A histidine sits on a helix of bacterial acyl carrier protein, with acidic side chains and exposed hydrophobic ones nearby. That surface was the target site for the nanobody variants compared here. All structures and outcomes came from computational prediction, and binding was never measured.

Target sequence: MSNVVSTEILEKVKTIVSGHLGKPVEEIKQESSITGDLGADSLDIVELIMALEQEFHCEIPDEAAETLKTIQDVVLYVQNKVPAATSEKTAH

Starting nanobody: EVQLVESGGGVVQPGGSLRLSCAASGFTLGNYRNYWYRQAAGIERELIASIRTNGFTFYVDSVKGRFTISRDNSENTMYLQMNSLRAEDTGLYYCAAYLKGGGGGFGLLAMDYWGQGTLVTVSS

Predicted structure:
Amino acid sequence: MSNVVSTEILEKVKTIVSGHLGKPVEEIKQESSITGDLGADSLDIVELIMALEQEFHCEIPDEAAETLKTIQDVVLYVQNKVPAATSEKTAH
Amino acid sequence: EVQLVESGGGVVQPGGSLRLSCAASGFTLGNYRNYWYRQAAGIERELIASIRTNGFTFYVDSVKGRFTISRDNSENTMYLQMNSLRAEDTGLYYCAAYLKGGGGGFGLLAMDYWGQGTLVTVSS
Repeated sequence: MSNVVSTEILEKVKTIVSGHLGKPVEEIKQESSITGDLGADSLDIVELIMALEQEFHCEIPDEAAETLKTIQDVVLYVQNKVPAATSEKTAH
Repeated sequence: EVQLVESGGGVVQPGGSLRLSCAASGFTLGNYRNYWYRQAAGIERELIASIRTNGFTFYVDSVKGRFTISRDNSENTMYLQMNSLRAEDTGLYYCAAYLKGGGGGFGLLAMDYWGQGTLVTVSS
């Protein structure tokens, strides 16, 4: 399970990125660089971080956000913050 | 020569509605990514909604479902429909325009144009 990318979280992340960057979801791969391959600028990143925090109910501080270079980085970060089943959790 | 002008602010009771307008002159608003920000007393401006050139919209959770951003390119004007207003929605509302790749700044400093703000007060 460690370092294994959750398919569910990956698809949610791709959908968010697709909407914010205007890229078809099929062009977004785990290895895609958010700035390099997908062309995100600084305002795109701010909006993406906010959208991710809202979708996954987690906080992504600026320090962590700066380390998230690829889609895979984002998915692994989020899945380490979000339990596999969150509907019954009360503390995040 | 370039200008964004907000209008439509005012005083409303909780639960009320307002429609803000952001009229652009000197440039074509629809060629830019457009934003609404608000600023409550004592805090920095915060993003509340955006609309892209292709029509994609984003809302922060605190306004999602209550506010609707839209743009009328024939009138060179963006709108914010605000329903179910709450006291915490009180503040100065600013529109802004951003051309991707045009600015050298970060965050709020990246915007190419800002309006002057329109005041929304939600009080009983």

Residues are numbered sequentially along each chain, rather than by an antibody scheme. In the starting model, the nanobody's CDR2 covered the target's histidine, H20, while CDR1 and CDR3 met the target's D41, L43, D44 and E47. Each mutant was made from, and compared with, the best design so far, called the reference.

## Mutant 1: position 56

F56->M replaced a CDR2 phenylalanine that rested against the target's G19 and H20. The edit was predicted to be very harmful and was dropped. The mutant could not be placed reliably on the target. Glycine leaves the helix backbone exposed, and a flat ring probably covered that spot better than a flexible methionine could.

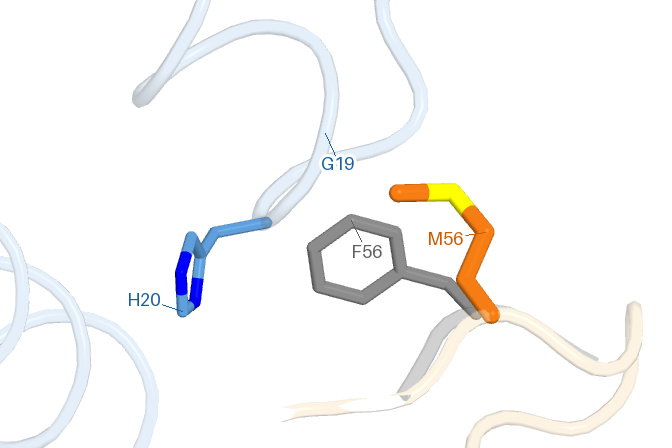
F56->M laid onto the reference pose by target G19 and H20, with the old side chain gray, the new one orange and target residues blue. Here and below, any dashes link polar atoms that lie close in one sampled model; only those that persist from model to model count as bonds in the text.

## Mutant 2: position 52

R52->Y changed a CDR2 arginine that lay against target H20, hydrogen-bonded to its backbone and formed salt bridges with target D44 and E47. Computed binding went up, and this mutant became the reference. The tyrosine packed against H20 and hydrogen-bonded to both H20 and E47, while the binder's R33 gained a salt bridge to E47. A polar ring apparently suited this position, with R33 perhaps making up for the lost charge.

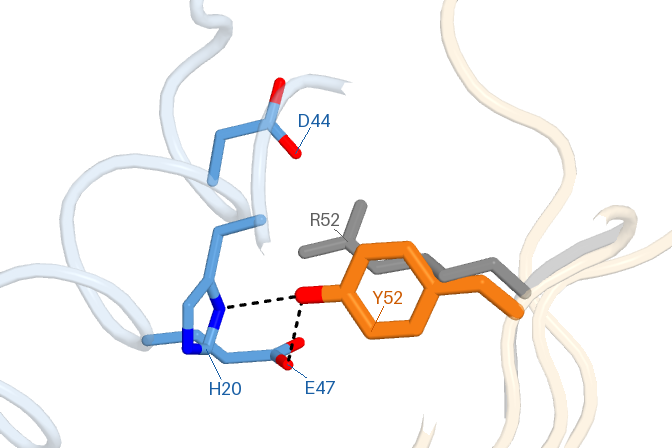
R52->Y beside target H20, D44 and E47.

## Mutant 3: position 52

Y52->F kept the ring that touched target H20 but removed the hydroxyl that bonded to H20 and E47. The mutant came out far behind in the prediction, so tyrosine stayed. No dependable binding arrangement emerged. The loss suggested that the target's E47 carboxylate needed a hydrogen-bond donor here.

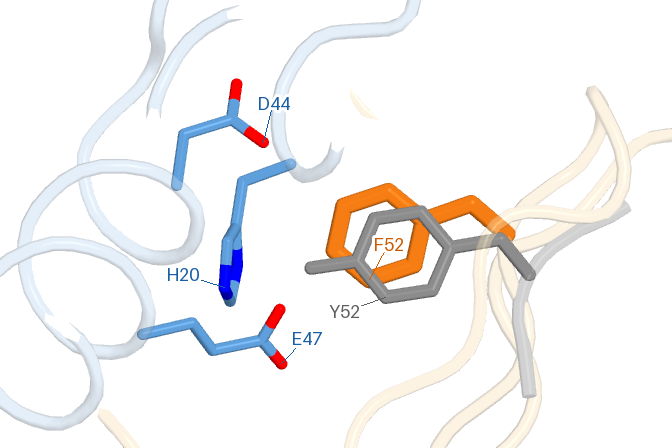
Y52->F with target H20, D44 and E47.

## Mutant 4: positions 56 and 100

F56->Y + K100->R added a hydroxyl to the ring over target G19 and H20, and replaced a CDR3 lysine that bonded to the target's G39 backbone and paired with its D44. The pair was predicted to diminish binding sharply and was not kept. The modelled placement was uncertain, and neither edit could be blamed individually.

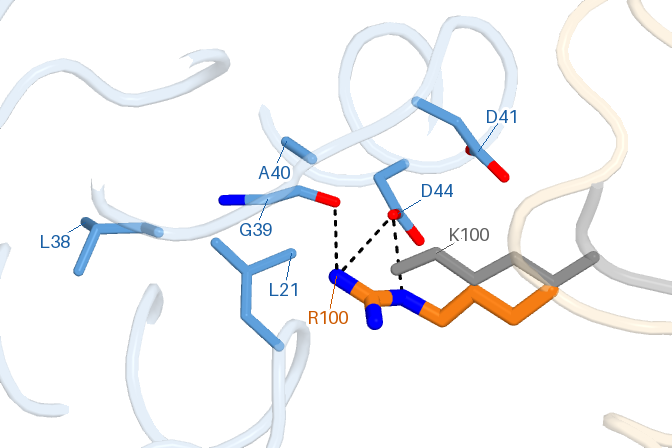
K100->R near target G39, D41 and D44.

## Mutant 5: position 106

F106->K put a charged side chain in place of a CDR3 phenylalanine that leaned on target S42. This mutant was expected to be a stronger binder and took over as the reference. The lysine made no lasting contact with the target, so contacts did not explain the gain. One possibility was longer-range attraction to this acidic protein.

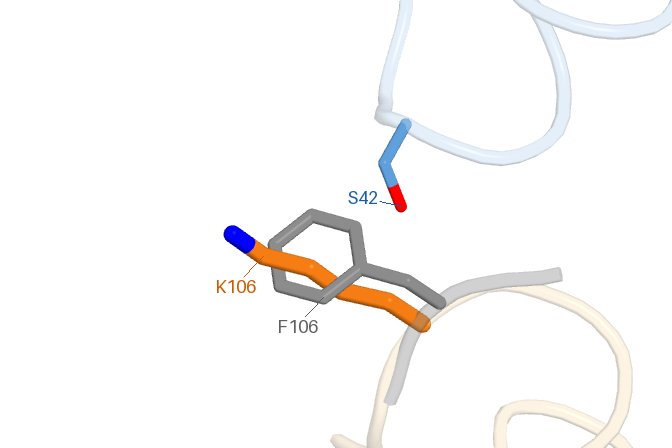
F106->K next to target S42.

## Mutant 6: positions 56 and 100

F56->Y + K100->R was applied again, now with K106 present. The binder's F56 still touched target G19 and H20, and its K100 still engaged target G39 and D44. Computed binding fell steeply, and the reference stood.

This time the contacts could be read: Y56 kept its packing and added a hydrogen bond to H20, while R100 reproduced the lysine's interactions. Nothing there accounted for the loss, a reminder that an extra hydrogen bond need not mean a better fit.

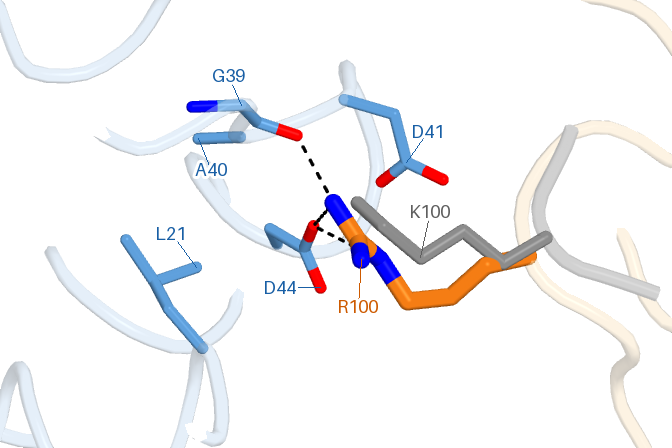
K100->R among target L21, G39, A40, D41 and D44.

## Mutant 7: position 98

Y98->I exchanged a CDR3 tyrosine that hydrogen-bonded to target D41 and lay against target L43. The mutant was expected to be a much weaker binder and was set aside. Its position on the target was unresolved. Isoleucine is shorter and has no polar tip, so it presumably could not serve both the aspartate and the leucine.

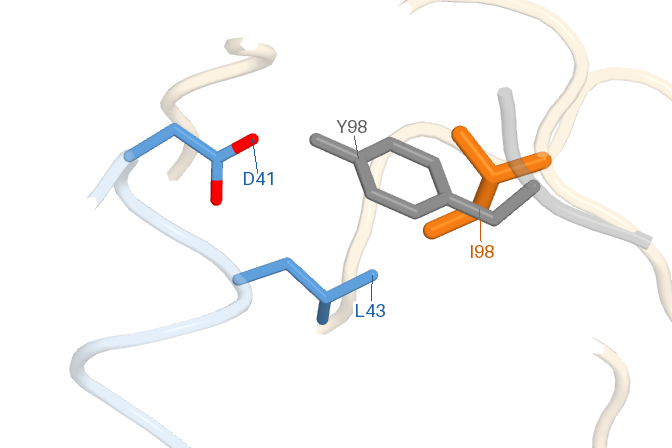
Y98->I laid onto the reference pose, with target D41 and L43.

## Mutant 8: positions 52 and 54

Y52->H + N54->D altered two CDR2 residues: the tyrosine bonded to target H20 and E47, and an asparagine that only grazed target G22. Together they were predicted to boost binding, and both were carried forward.

H52 still packed against H20 and hydrogen-bonded to E47, while D54 remained at the fringe. Elsewhere, the binder's Y98 gained packing with target D41, and its M111 with target L43. Binder R33 lost its bridge to E47, and binder Y35 lost contact with L43. The smaller polar ring may have let the interface settle differently, but neither edit was tested alone.

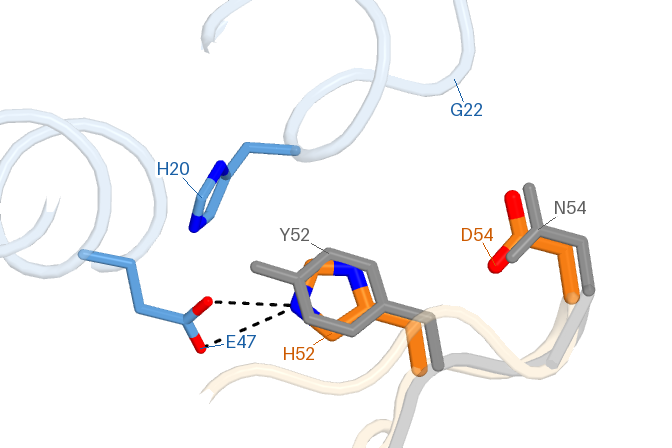
Y52->H + N54->D with target H20, G22 and E47.

## Mutant 9: positions 56 and 58

F56->L + F58->L replaced two CDR2 rings, the first lying on target G19 and H20 and the second spanning target H20, M50, A51 and Q54. The prediction put this mutant well behind the reference, which was retained. No trustworthy pose was found. Leucine preserved hydrophobic character, so ring shape or size probably mattered at one or both positions.

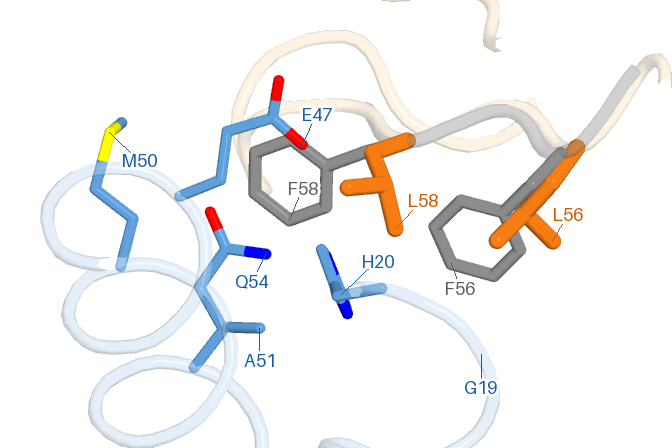
F56->L + F58->L laid onto the reference pose, near target G19, H20, M50, A51 and Q54.

## Mutant 10: position 109

L109->I moved the branch point of a CDR3 side chain that had no consistent contact with the target. The edit was predicted to be harmless but no help, and leucine stayed. The isoleucine also remained out of steady contact, which likely explained the tolerance. Some contacts shifted elsewhere, including a regained bridge from binder R33 to target E47 and a lost one from binder K100 to target D41.

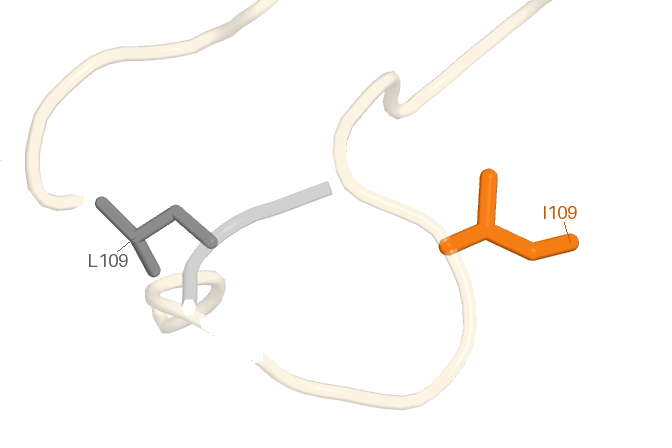
L109->I with the reference laid onto the new pose and no target residue near enough to draw.

## Mutant 11: positions 98 and 100

Y98->T + K100->H changed the tyrosine on target D41 and L43, along with the lysine that reached the target's G39 backbone, D41 and D44. Computed binding dropped a long way, and both edits were discarded. T98 touched only L43, and H100 merely brushed D41. Contact with target M50 also passed from binder L47 to V60. Shorter side chains with little positive charge seemed poorly matched to the two aspartates, though each edit's share was unknown.

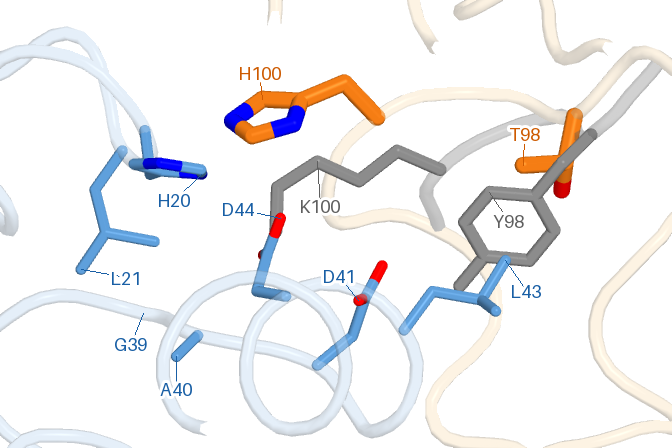
Y98->T + K100->H facing target G39, D41, L43 and D44.

## Mutant 12: position 111

M111->W enlarged a CDR3 residue that rested on target L43. It was predicted to be strongly harmful, so methionine remained. The tryptophan found no stable contact, and the nanobody shifted. Binder Y35, F58 and Y98 lost their packing against target E47, Q54 and D41, respectively. The rigid indole was probably too bulky for the space methionine had occupied.

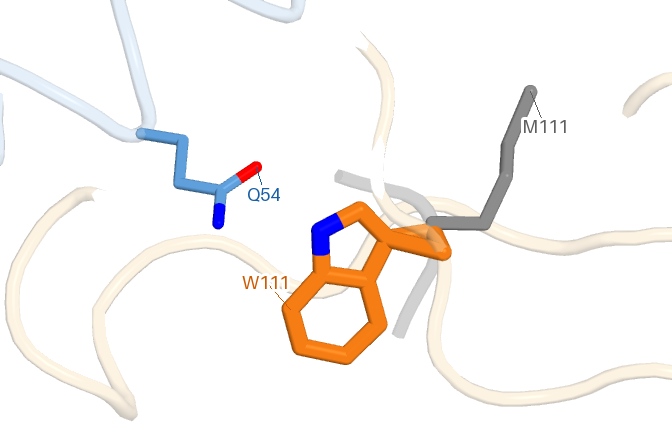
M111->W with the reference laid onto the new pose and target Q54 drawn.

## Mutant 13: position 98

Y98->W put a larger ring in place of the tyrosine that hydrogen-bonded to target D41 and packed against D41 and L43. This mutant trailed far behind in the prediction and was not adopted. Tryptophan preserved the packing, and binder R33 and Y35 regained contacts with target E47 and L43, but the hydrogen bond to D41 disappeared. Together with the isoleucine and threonine mutants, this pointed to the tyrosine hydroxyl as important.

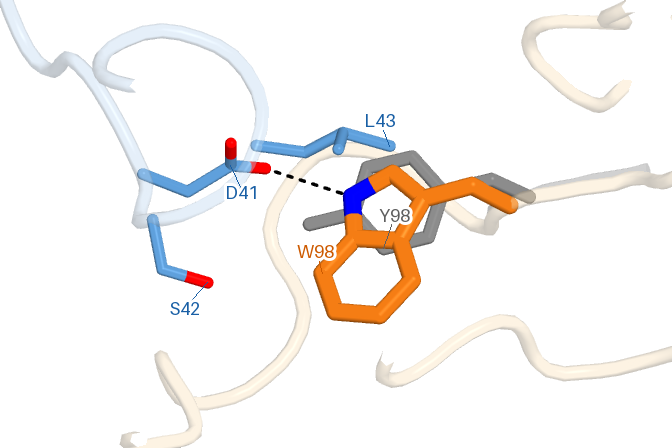
Y98->W against target D41, S42 and L43.

## Mutant 14: position 58

F58->K introduced a charge where phenylalanine had covered target H20, M50, A51 and Q54. The edit was predicted to diminish binding greatly, leaving the reference unchanged. The complex could not be modelled with confidence. Although the target is acidic overall, this patch probably called for a broad nonpolar surface, which lysine could not supply.

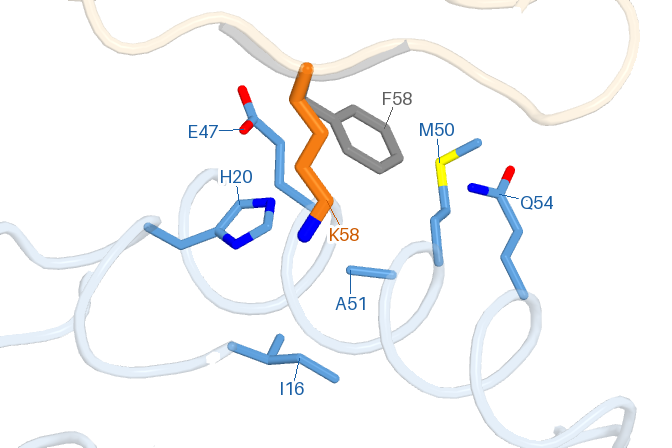
F58->K laid onto the reference pose, by target H20, M50, A51 and Q54.

## Mutant 15: positions 50 and 56

S50->D + F56->W replaced a CDR2 serine that hydrogen-bonded to target E47 and enlarged the ring on target G19 and H20. The result was expected to be a far weaker binder, and neither edit was kept. No reliable placement was obtained. Repulsion between the new aspartate and E47 was plausible, as was crowding by the tryptophan.

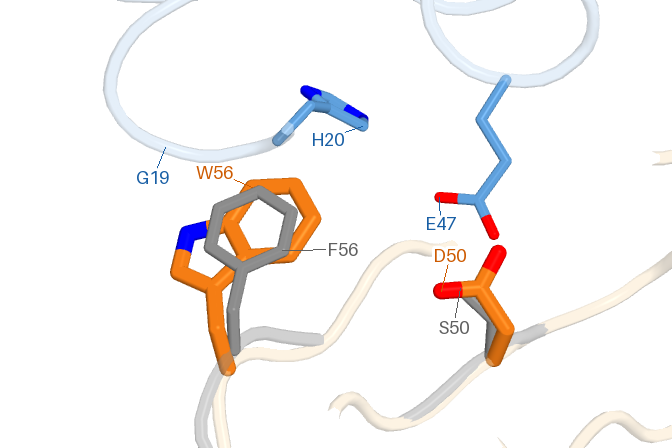
S50->D + F56->W laid onto the reference pose, with target G19, H20 and E47.

## Mutant 16: positions 50 and 108

S50->R + L108->N changed the serine bonded to target E47 and a CDR3 leucine with no regular target contact. Computed binding went down sharply, and the reference held. R50 formed a salt bridge with E47 and a hydrogen bond with target H20, packing against both, but binder H52 lost its bond to E47. N108 only skimmed target L43 and V46. The arginine may have disrupted the existing polar network, although a cost from N108 could not be excluded.

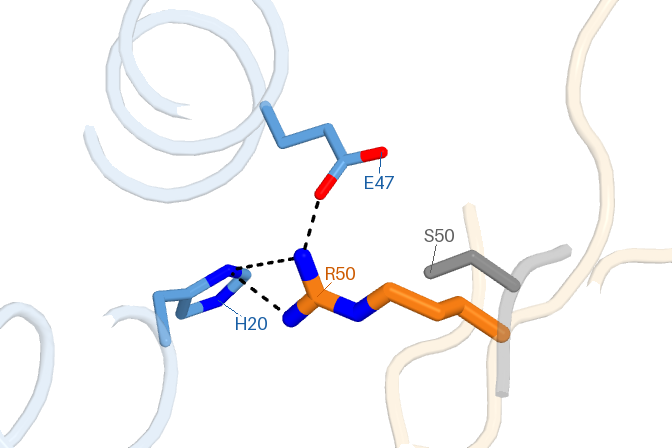
S50->R beside target H20 and E47.

## The resulting design

Mutant 8 was the best overall, carrying R52->H + N54->D + F106->K relative to the start. It came out far ahead of the starting nanobody in the prediction, with a confidently modelled interface.

Final sequence: EVQLVESGGGVVQPGGSLRLSCAASGFTLGNYRNYWYRQAAGIERELIASIHTDGFTFYVDSVKGRFTISRDNSENTMYLQMNSLRAEDTGLYYCAAYLKGGGGGKGLLAMDYWGQGTLVTVSS

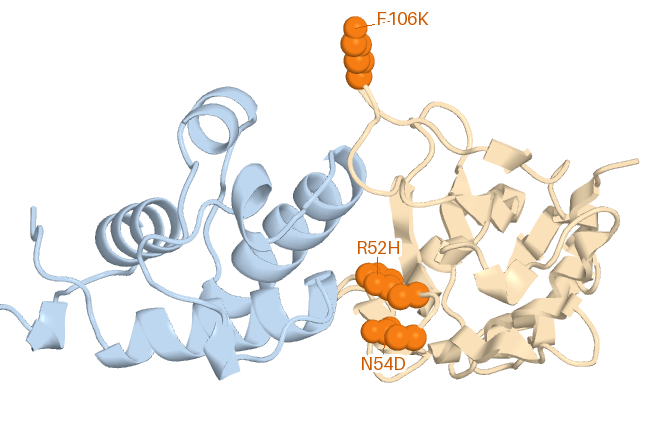
The whole final complex, with the target pale blue, the binder pale orange and side chains that differ from the start as orange spheres.

## What the target wants from a binder

Around the target's H20, the predictions favored phenylalanine at binder positions 56 and 58, one covering target G19 and the other reaching target M50, A51 and Q54. Binder position 52 did best with a ring able to hydrogen-bond to target E47, which also accepted bonds from binder Y35 and S50.

Near the target's D41 and D44, the favored design used tyrosine at binder position 98 for both packing and hydrogen bonding, positive charges at R33 and K100, and a flexible M111 against target L43. Lysine was preferred to phenylalanine at binder position 106, despite making no steady contact.

The predictions argued against removing the binder's hydrogen-bond donors at 52 and 98, giving up the rings at 56 and 58, or adding bulk at 111. Replacing S50 or K100 also looked unfavorable, though that evidence came only from paired edits.